Mutating a nanobody against an HxlR-type helix-turn-helix protein

The target was an HTH hxlR-type domain-containing protein from the Terrabacteria group: MKECDCLRRNEEQKCFVAVNEALQVIHNKWAFQVITQLYYSRQRFNQLRRNVGDLSVKSLIDTLRHLEQLQIVNREVYPTIPVSVEYSLTEKGKEYRKVLLQMREWGEKWMLDSENAERQ

The starting binder was a nanobody (VHH): EVQLVESGGGVVQPGGSLRLSCAASGFTFDDYFLYWYRQAAGIERELIASIIYEIGSAYVDSVKGRFTISRDNSENTMYLQMNSLRAEDTGLYYCAAGDDFSDDDADNFDYWGQGTLVTVSS

Modelled complex:
Amino acid sequence: MKECDCLRRNEEQKCFVAVNEALQVIHNKWAFQVITQLYYSRQRFNQLRRNVGDLSVKSLIDTLRHLEQLQIVNREVYPTIPVSVEYSLTEKGKEYRKVLLQMREWGEKWMLDSENAERQ
Amino acid sequence: EVQLVESGGGVVQPGGSLRLSCAASGFTFDDYFLYWYRQAAGIERELIASIIYEIGSAYVDSVKGRFTISRDNSENTMYLQMNSLRAEDTGLYYCAAGDDFSDDDADNFDYWGQGTLVTVSS
């Protein structure tokens, strides 16, 4: 019987590491919304805060710091008066958007299935 | 306790000079954008100078060439050197610090000083 790649001892460990790295991106609860907003366009901090919705300044800072550390977002600082800070997705962040779309499709499928079963 | 404390204000004649200081306690300036604001009577607080560590400084036109913002990391202190002072420079001067991930919106700043008064009069 051929072994599954994730079930072999060396490849199981690689799969766990890879999946865990991907999971770190959404460990912060605002990460999905921030990545979604930045996929549409690069945005300044206060613009992003308005577009993501009801979150505090500290929550957005924590989320953006987290995403920058994971190389999901770029931070550009302009020495203007006043100082301005802009955020955009890296190529890694743009690819992660595809992961979020698959998660959304999975959730929609099973939410709709549950809704249909309850009605029937 | 985290604080910003301004000092160095006073009364000077037009054309004179003052050096304001802003000392931080409870944190270091490393992860912050630093600013000087001023507030004249009856007017909203206005940003006049900013400094971004290792990148540079910026000024509004009304003070450009006369004021110099600087910092001394060993003393955890920011300065505003004010030369060629004019009557319209009279007001309360505040230092402020904002997280280097957020915009220069006063509502977003983590720390404000209490202000130091500068009076320019003949």

The site comprised a helical face of the target (including Phe45, Ile61, Arg65 and Glu68), neighbouring strands (Arg75, Val77, Ser84, Val85, Tyr87) and loop residues (Arg44, Pro79 to Val83). Numbering runs sequentially along each chain and follows no antibody scheme. All structures and outcomes were computed rather than measured, and real binding may differ. The starting nanobody could not be placed reliably on the target.

1. Predicted affinity after A58F, D103L and D105S was reduced. These mutations enlarged a CDR2 residue and removed two acids from CDR3, but the binder still lacked a dependable pose, so no contacts explained the decline.

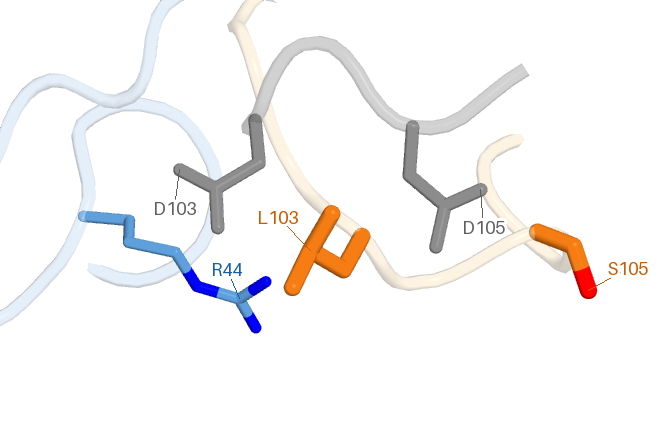
D103L and D105S near target Arg44, with the old binder laid onto the new pose (old side chains gray, new ones orange, target residues blue). In every panel, a dashed line is a polar contact in that particular model; the text follows the consensus of the predictions, so the two can differ.

2. Computed affinity following D100N turned out far higher. The binder now adopted a defined pose, with the backbone of its CDR3 Asn100 hydrogen-bonded to target Arg75. Asparagine is close to aspartate in shape, so removing the charge was probably what helped. This variant became the current lead.

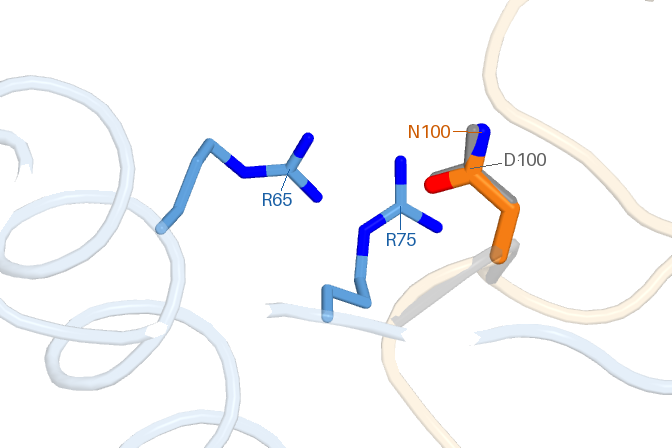
D100N beside target Arg65 and Arg75.

3. F109Q could be called a winner for predicted binding. Neither side chain at this CDR3 position touched the target consistently, leaving the gain unexplained by contacts. The mutation was carried forward.

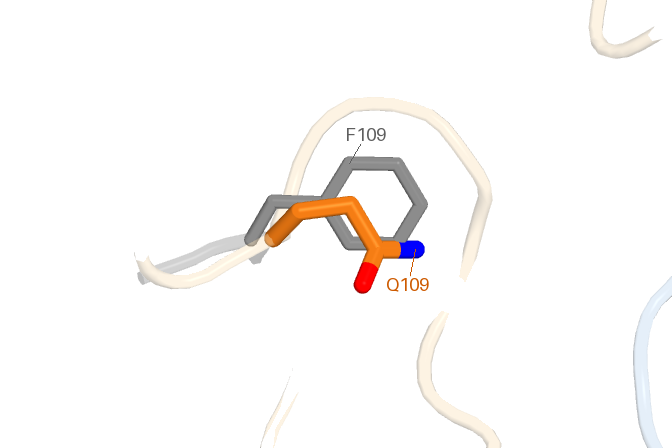
F109Q, with no target residue near enough to draw.

4. D103N was expected to leave the binder holding the target less tightly. In CDR3, Asp103 had formed a salt bridge with target Arg44, rested against Ser84 and Val85, and hydrogen-bonded to the Val85 backbone. Asparagine only lay against target Val83, and new packing of binder Tyr35 against Pro82 apparently did not compensate.

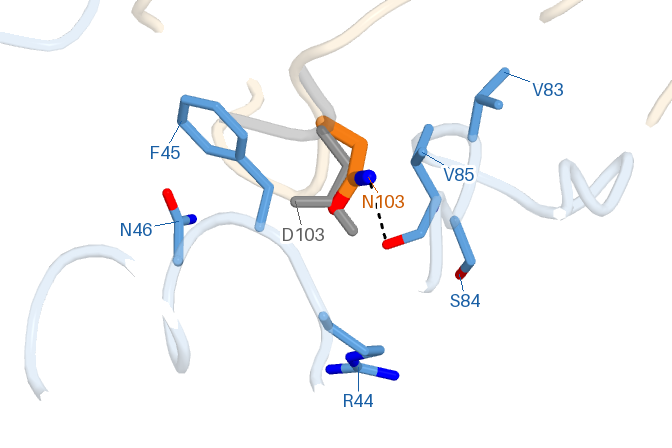
D103N among target Arg44, Val83, Ser84 and Val85.

5. Modelled affinity after N100E stood far below that of the current lead. The defined pose was lost, and with it the bond to target Arg75. Both acids had now fared badly here, suggesting that negative charge was unwelcome despite the nearby arginine.

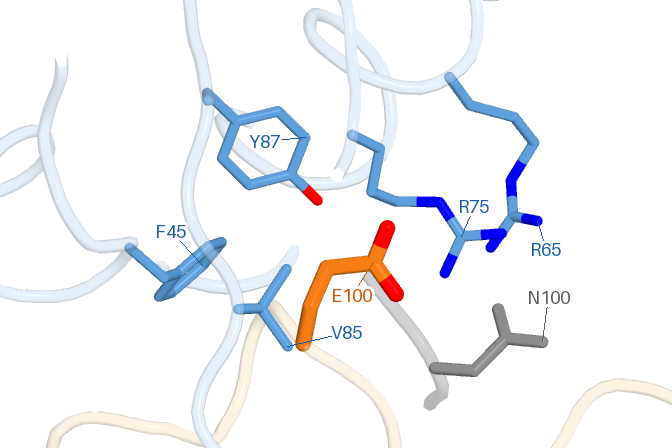
N100E laid onto the earlier pose, near target Arg65, Arg75 and Tyr87.

6. Predicted affinity after F33H was greatly reduced. In CDR1, Phe33 had covered target Val77, Val83 and Val85, whereas the histidine variant had no reliable placement. A smaller, more polar ring seemingly suited this hydrophobic patch less well, at least in this sequence background.

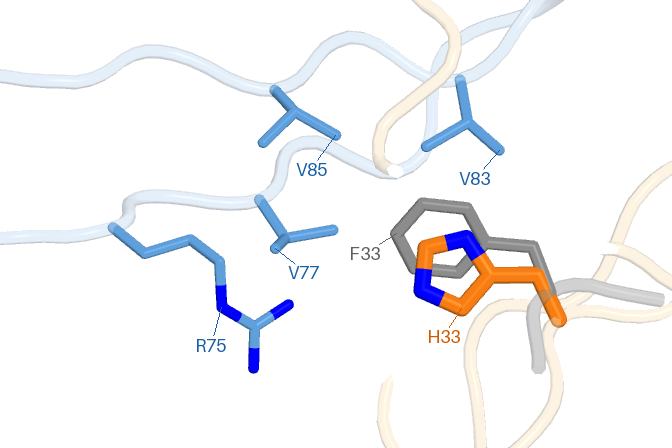
F33H superposed on the earlier pose, beside target Val77, Val83 and Val85.

7. Computed affinity following D99N turned out much lower. Asp99 of CDR3 had leaned on target Ile61 and formed a salt bridge with Arg65. Its neutral counterpart gave no settled pose, implying that the charge pair helped anchor the loop.

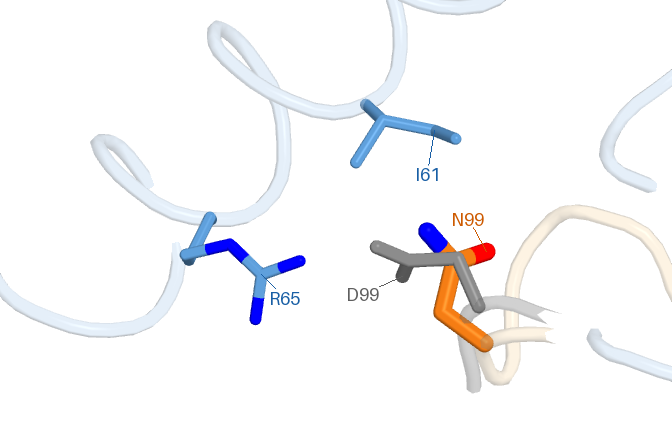
D99N laid onto the earlier pose, next to target Ile61 and Arg65.

8. D103G counted as a heavy loser for predicted binding. Glycine removed the side chain that had reached target Arg44, Ser84 and Val85, and the binder's placement became uncertain. Added loop flexibility may have compounded the loss.

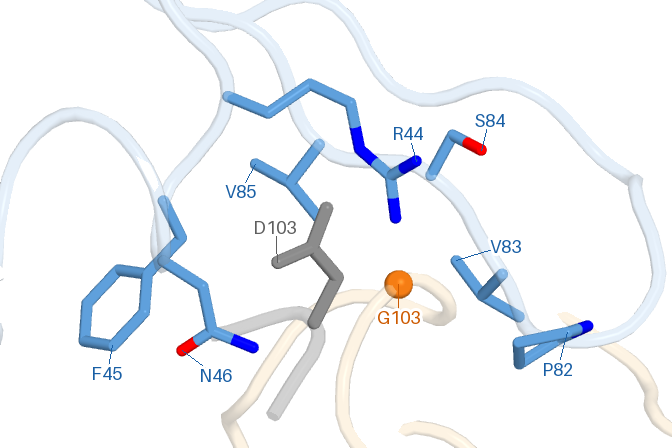
D103G superposed on the earlier pose, near target Arg44, Ser84 and Val85.

9. F33V was expected to leave the binder attached far less tightly. The pose changed, and binder Val33 merely grazed target Asn46. Although hydrophobic, valine was probably too short to cover the target's valine patch as phenylalanine had.

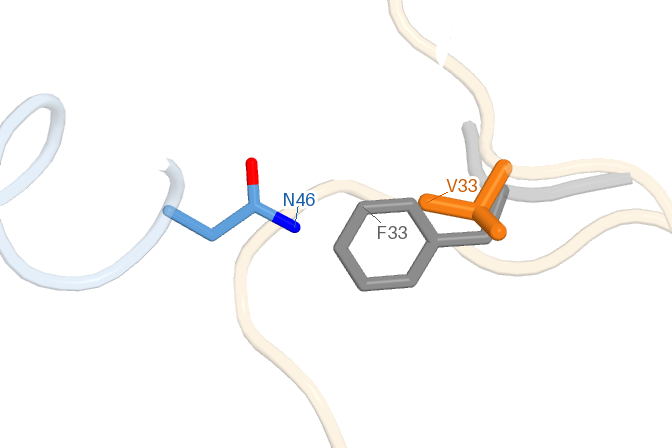
F33V near target Asn46, with the old binder laid onto the new pose.

10. Modelled affinity after F33H, Y53D and D103S stood above that of the current lead. Binder His33 retained the packing against target Val77, Val83 and Val85, while CDR2 position 53 made no lasting contact before or after. Binder Ser103 gave up the Arg44 salt bridge but kept the packing and the bond to the Val85 backbone. Since F33H alone had been damaging, its effect evidently depended on context. No single mutation could be credited, and all three were kept.

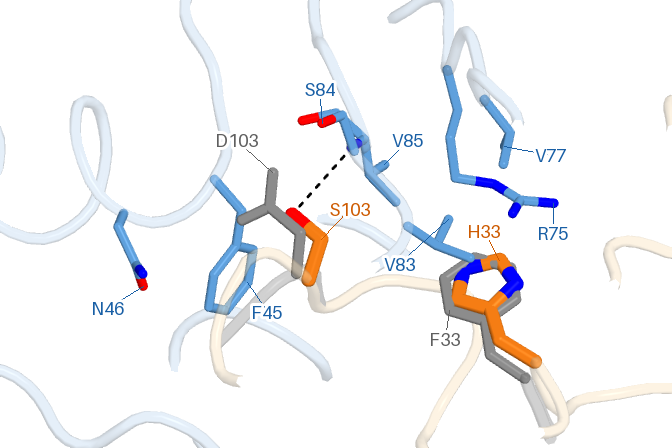
D103S and F33H beside target Val77, Val83, Ser84 and Val85.

11. Predicted affinity after N100S, F101Y and S102L was improved. Within CDR3, Ser100 preserved the backbone bond to target Arg75. Binder Tyr101 stayed among target Ile61, Leu64, Arg65, Glu68, Arg75 and Tyr87, adding a hydrogen bond to Glu68, while binder Leu102 offered Phe45 and Ile61 a larger nonpolar surface. Elsewhere, binder Asp104 gained packing and a hydrogen bond with Ser84, and binder His33 lost touch with Val77 and Val85. Any of the additions may have contributed, and the variant became the current lead.

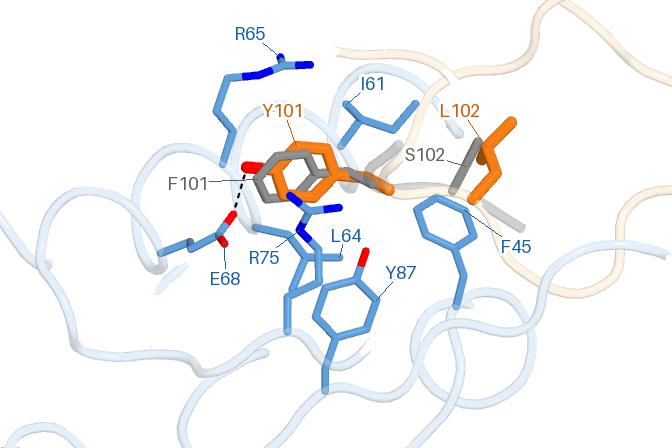
F101Y and S102L against target Phe45, Ile61, Glu68 and Tyr87.

12. Computed affinity following Y35I, L102W and S103Y turned out far lower, and no trustworthy pose remained. In CDR1, Tyr35 had contacted target Pro82 and Val83 and hydrogen-bonded to the Val83 backbone, which an isoleucine side chain cannot do. The bulky new CDR3 rings may also have crowded the interface.

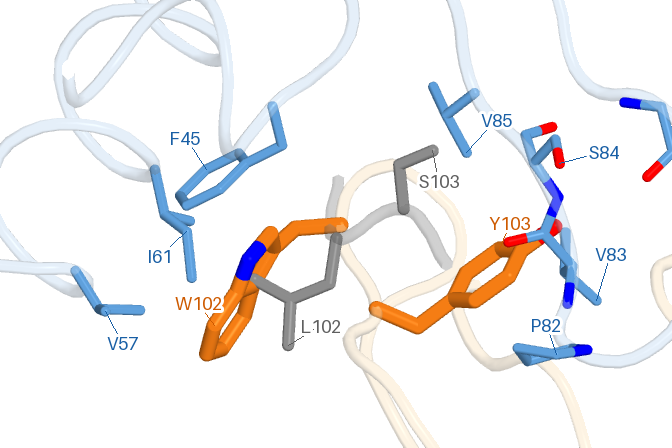
S103Y and L102W laid onto the earlier pose, near target Phe45, Ile61 and Val85.

13. The combination of I52T, G56K and S103N was a loser for predicted binding. In CDR2, Thr52 maintained contact with target Val77, Pro79 and Val83, and Lys56 lay against Pro79, which glycine had only brushed. Binder Asn103 moved from target Val85 to Arg44 and Phe45, while binder Asp104 lost its Arg44 salt bridge and Ser84 hydrogen bond. New contacts, including a salt bridge from binder Asp53 to Arg75, apparently fell short of repaying these losses.

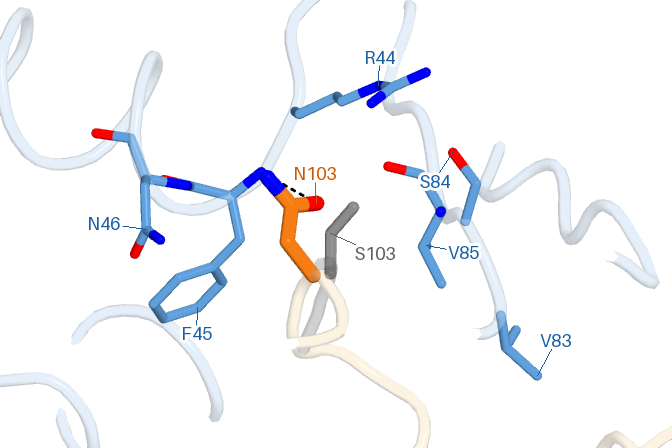
S103N among target Arg44, Phe45, Ser84 and Val85.

14. I52T, S57A and S103D were expected to leave binding much weaker. Binder Thr52 touched only target Val83, and Ala57 in CDR2 lost a marginal contact with Pro79. Binder Asp103 kept the Val85 bond and paired with Arg44, and binder Glu54 paired with Arg75, but binder Tyr35 lost its Pro82 packing and Val83 bond. The loosened grip on the target loop plausibly outweighed the new salt bridges.

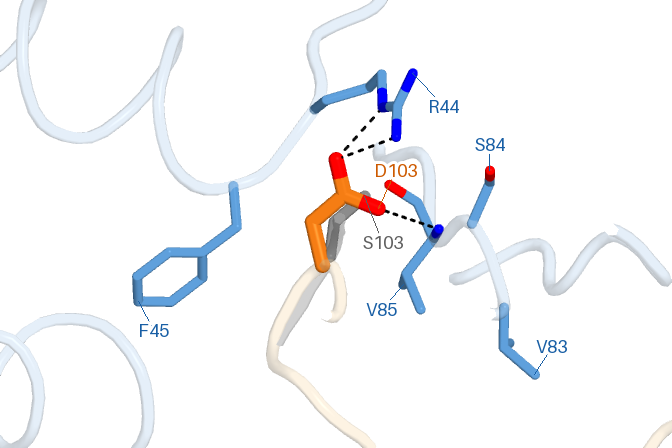
S103D beside target Arg44 and Val85.

15. Modelled affinity after S57K, D99E and Y101R stood far below that of the current lead. The binder could no longer be positioned with confidence. Losing the ring that lay against the target helix, or lengthening the acid paired with Arg65, could have been responsible, but neither was isolated.

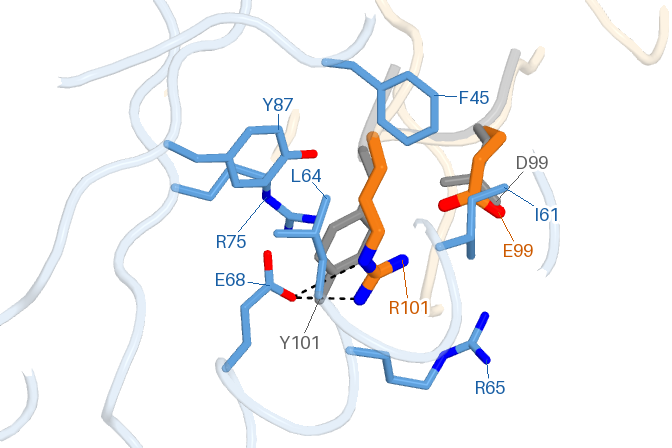
Y101R and D99E near target Ile61, Arg65, Glu68 and Arg75.

16. Predicted affinity after S50H, Y101V and L102N was sharply reduced. Binder Val101 no longer packed against target Glu68, Arg75 or Tyr87 and lacked the Glu68 hydrogen bond, while binder Asn102 set a polar amide against Phe45 and Ile61. In CDR2, His50 kept serine's bond to the target Thr80 backbone and added packing, but binder Tyr35 again lost its Pro82 contact and Val83 bond. Both ends of the interface may therefore have suffered.

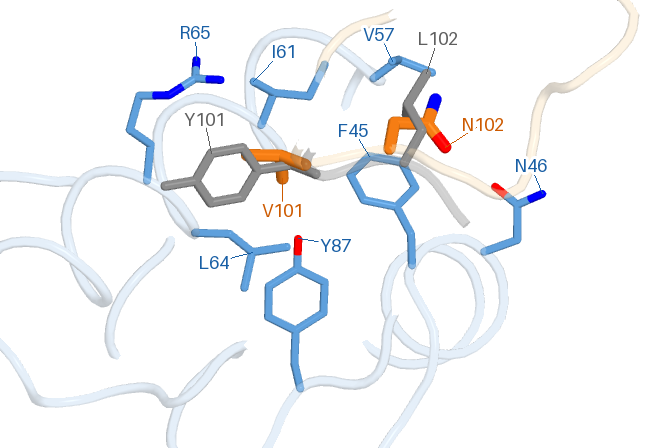
Y101V and L102N against target Phe45, Ile61, Leu64 and Arg65.

17. Computed affinity following S50G turned out lower. Binder Ser50 had hydrogen-bonded to the backbone of target Thr80, whereas glycine only skimmed Ile81. The small hydroxyl thus appeared to be a useful tether.

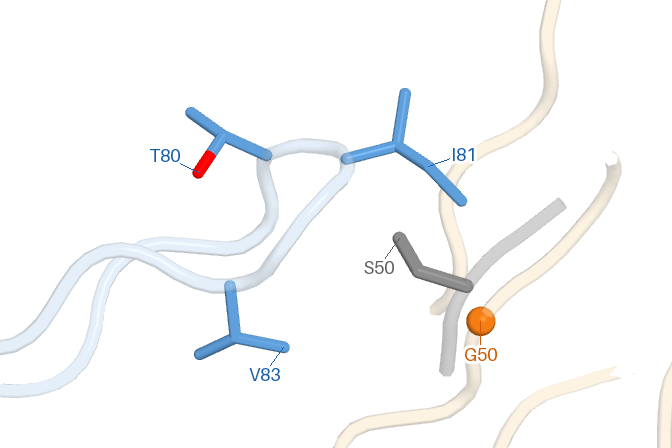
S50G beside target Thr80, Ile81 and Val83.

18. S103N alone counted as a heavy loser for predicted binding. Asparagine still touched target Val85 but lost the bond to its backbone. The hydrogen bonds from binder Tyr35 to Val83 and from binder Asp104 to Ser84 also disappeared, suggesting that the amide disturbed a wider network that new packing at target Ile81 and Pro82 could not replace.

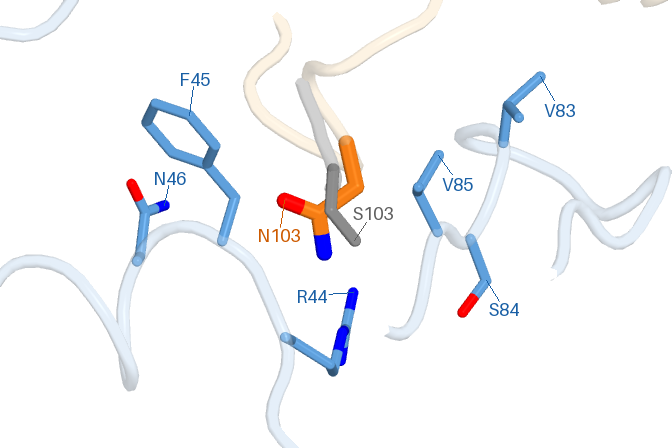
S103N near target Val83, Ser84 and Val85.

The best design overall was variant 11, which had a confidently modelled interface and was predicted to bind far better than the start. Relative to the start, it carried F33H, Y53D, D100S, F101Y, S102L, D103S and F109Q: EVQLVESGGGVVQPGGSLRLSCAASGFTFDDYHLYWYRQAAGIERELIASIIDEIGSAYVDSVKGRFTISRDNSENTMYLQMNSLRAEDTGLYYCAAGDSYLSDDADNQDYWGQGTLVTVSS

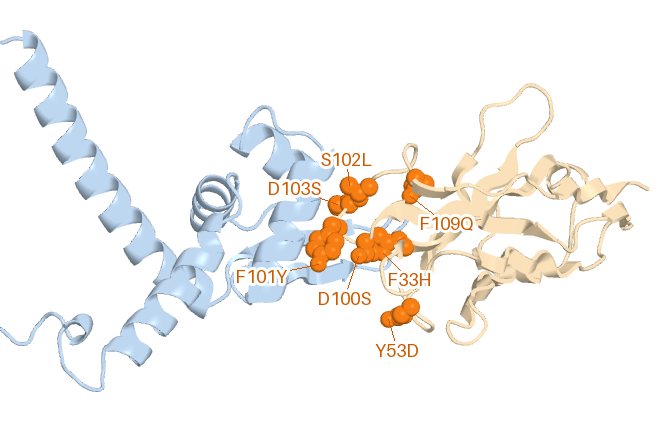
The final complex, with the target pale blue, the binder pale orange and side chains that differ from the start as orange spheres.

The predictions favoured a CDR3 that bridged the target's helical face and strands. This meant aspartate at binder position 99 for Arg65, a neutral asparagine or serine at 100, an aromatic ring at 101 (tyrosine also bonded to Glu68), and aspartate at 104 for Arg44 and Ser84. Leucine at 102 suited target Phe45 and Ile61, although positions 101 and 102 were only changed in combinations. Position 103 did best with a compact residue that bonded to the Val85 backbone, serine in the best design.

Along the target's Pro79 to Val83 loop, the favoured binder used Tyr35 and Ser50 to hydrogen-bond to the backbone, with nonpolar support from its Ile52, Ala58 and framework Leu47. It also kept a ring at 33, where histidine was tolerated only alongside other mutations. The predictions argued against acids at 100, neutralising 99, valine at 33, glycine at 50, asparagine or glycine at 103, and gaining salt bridges at the expense of existing hydrogen bonds and packing.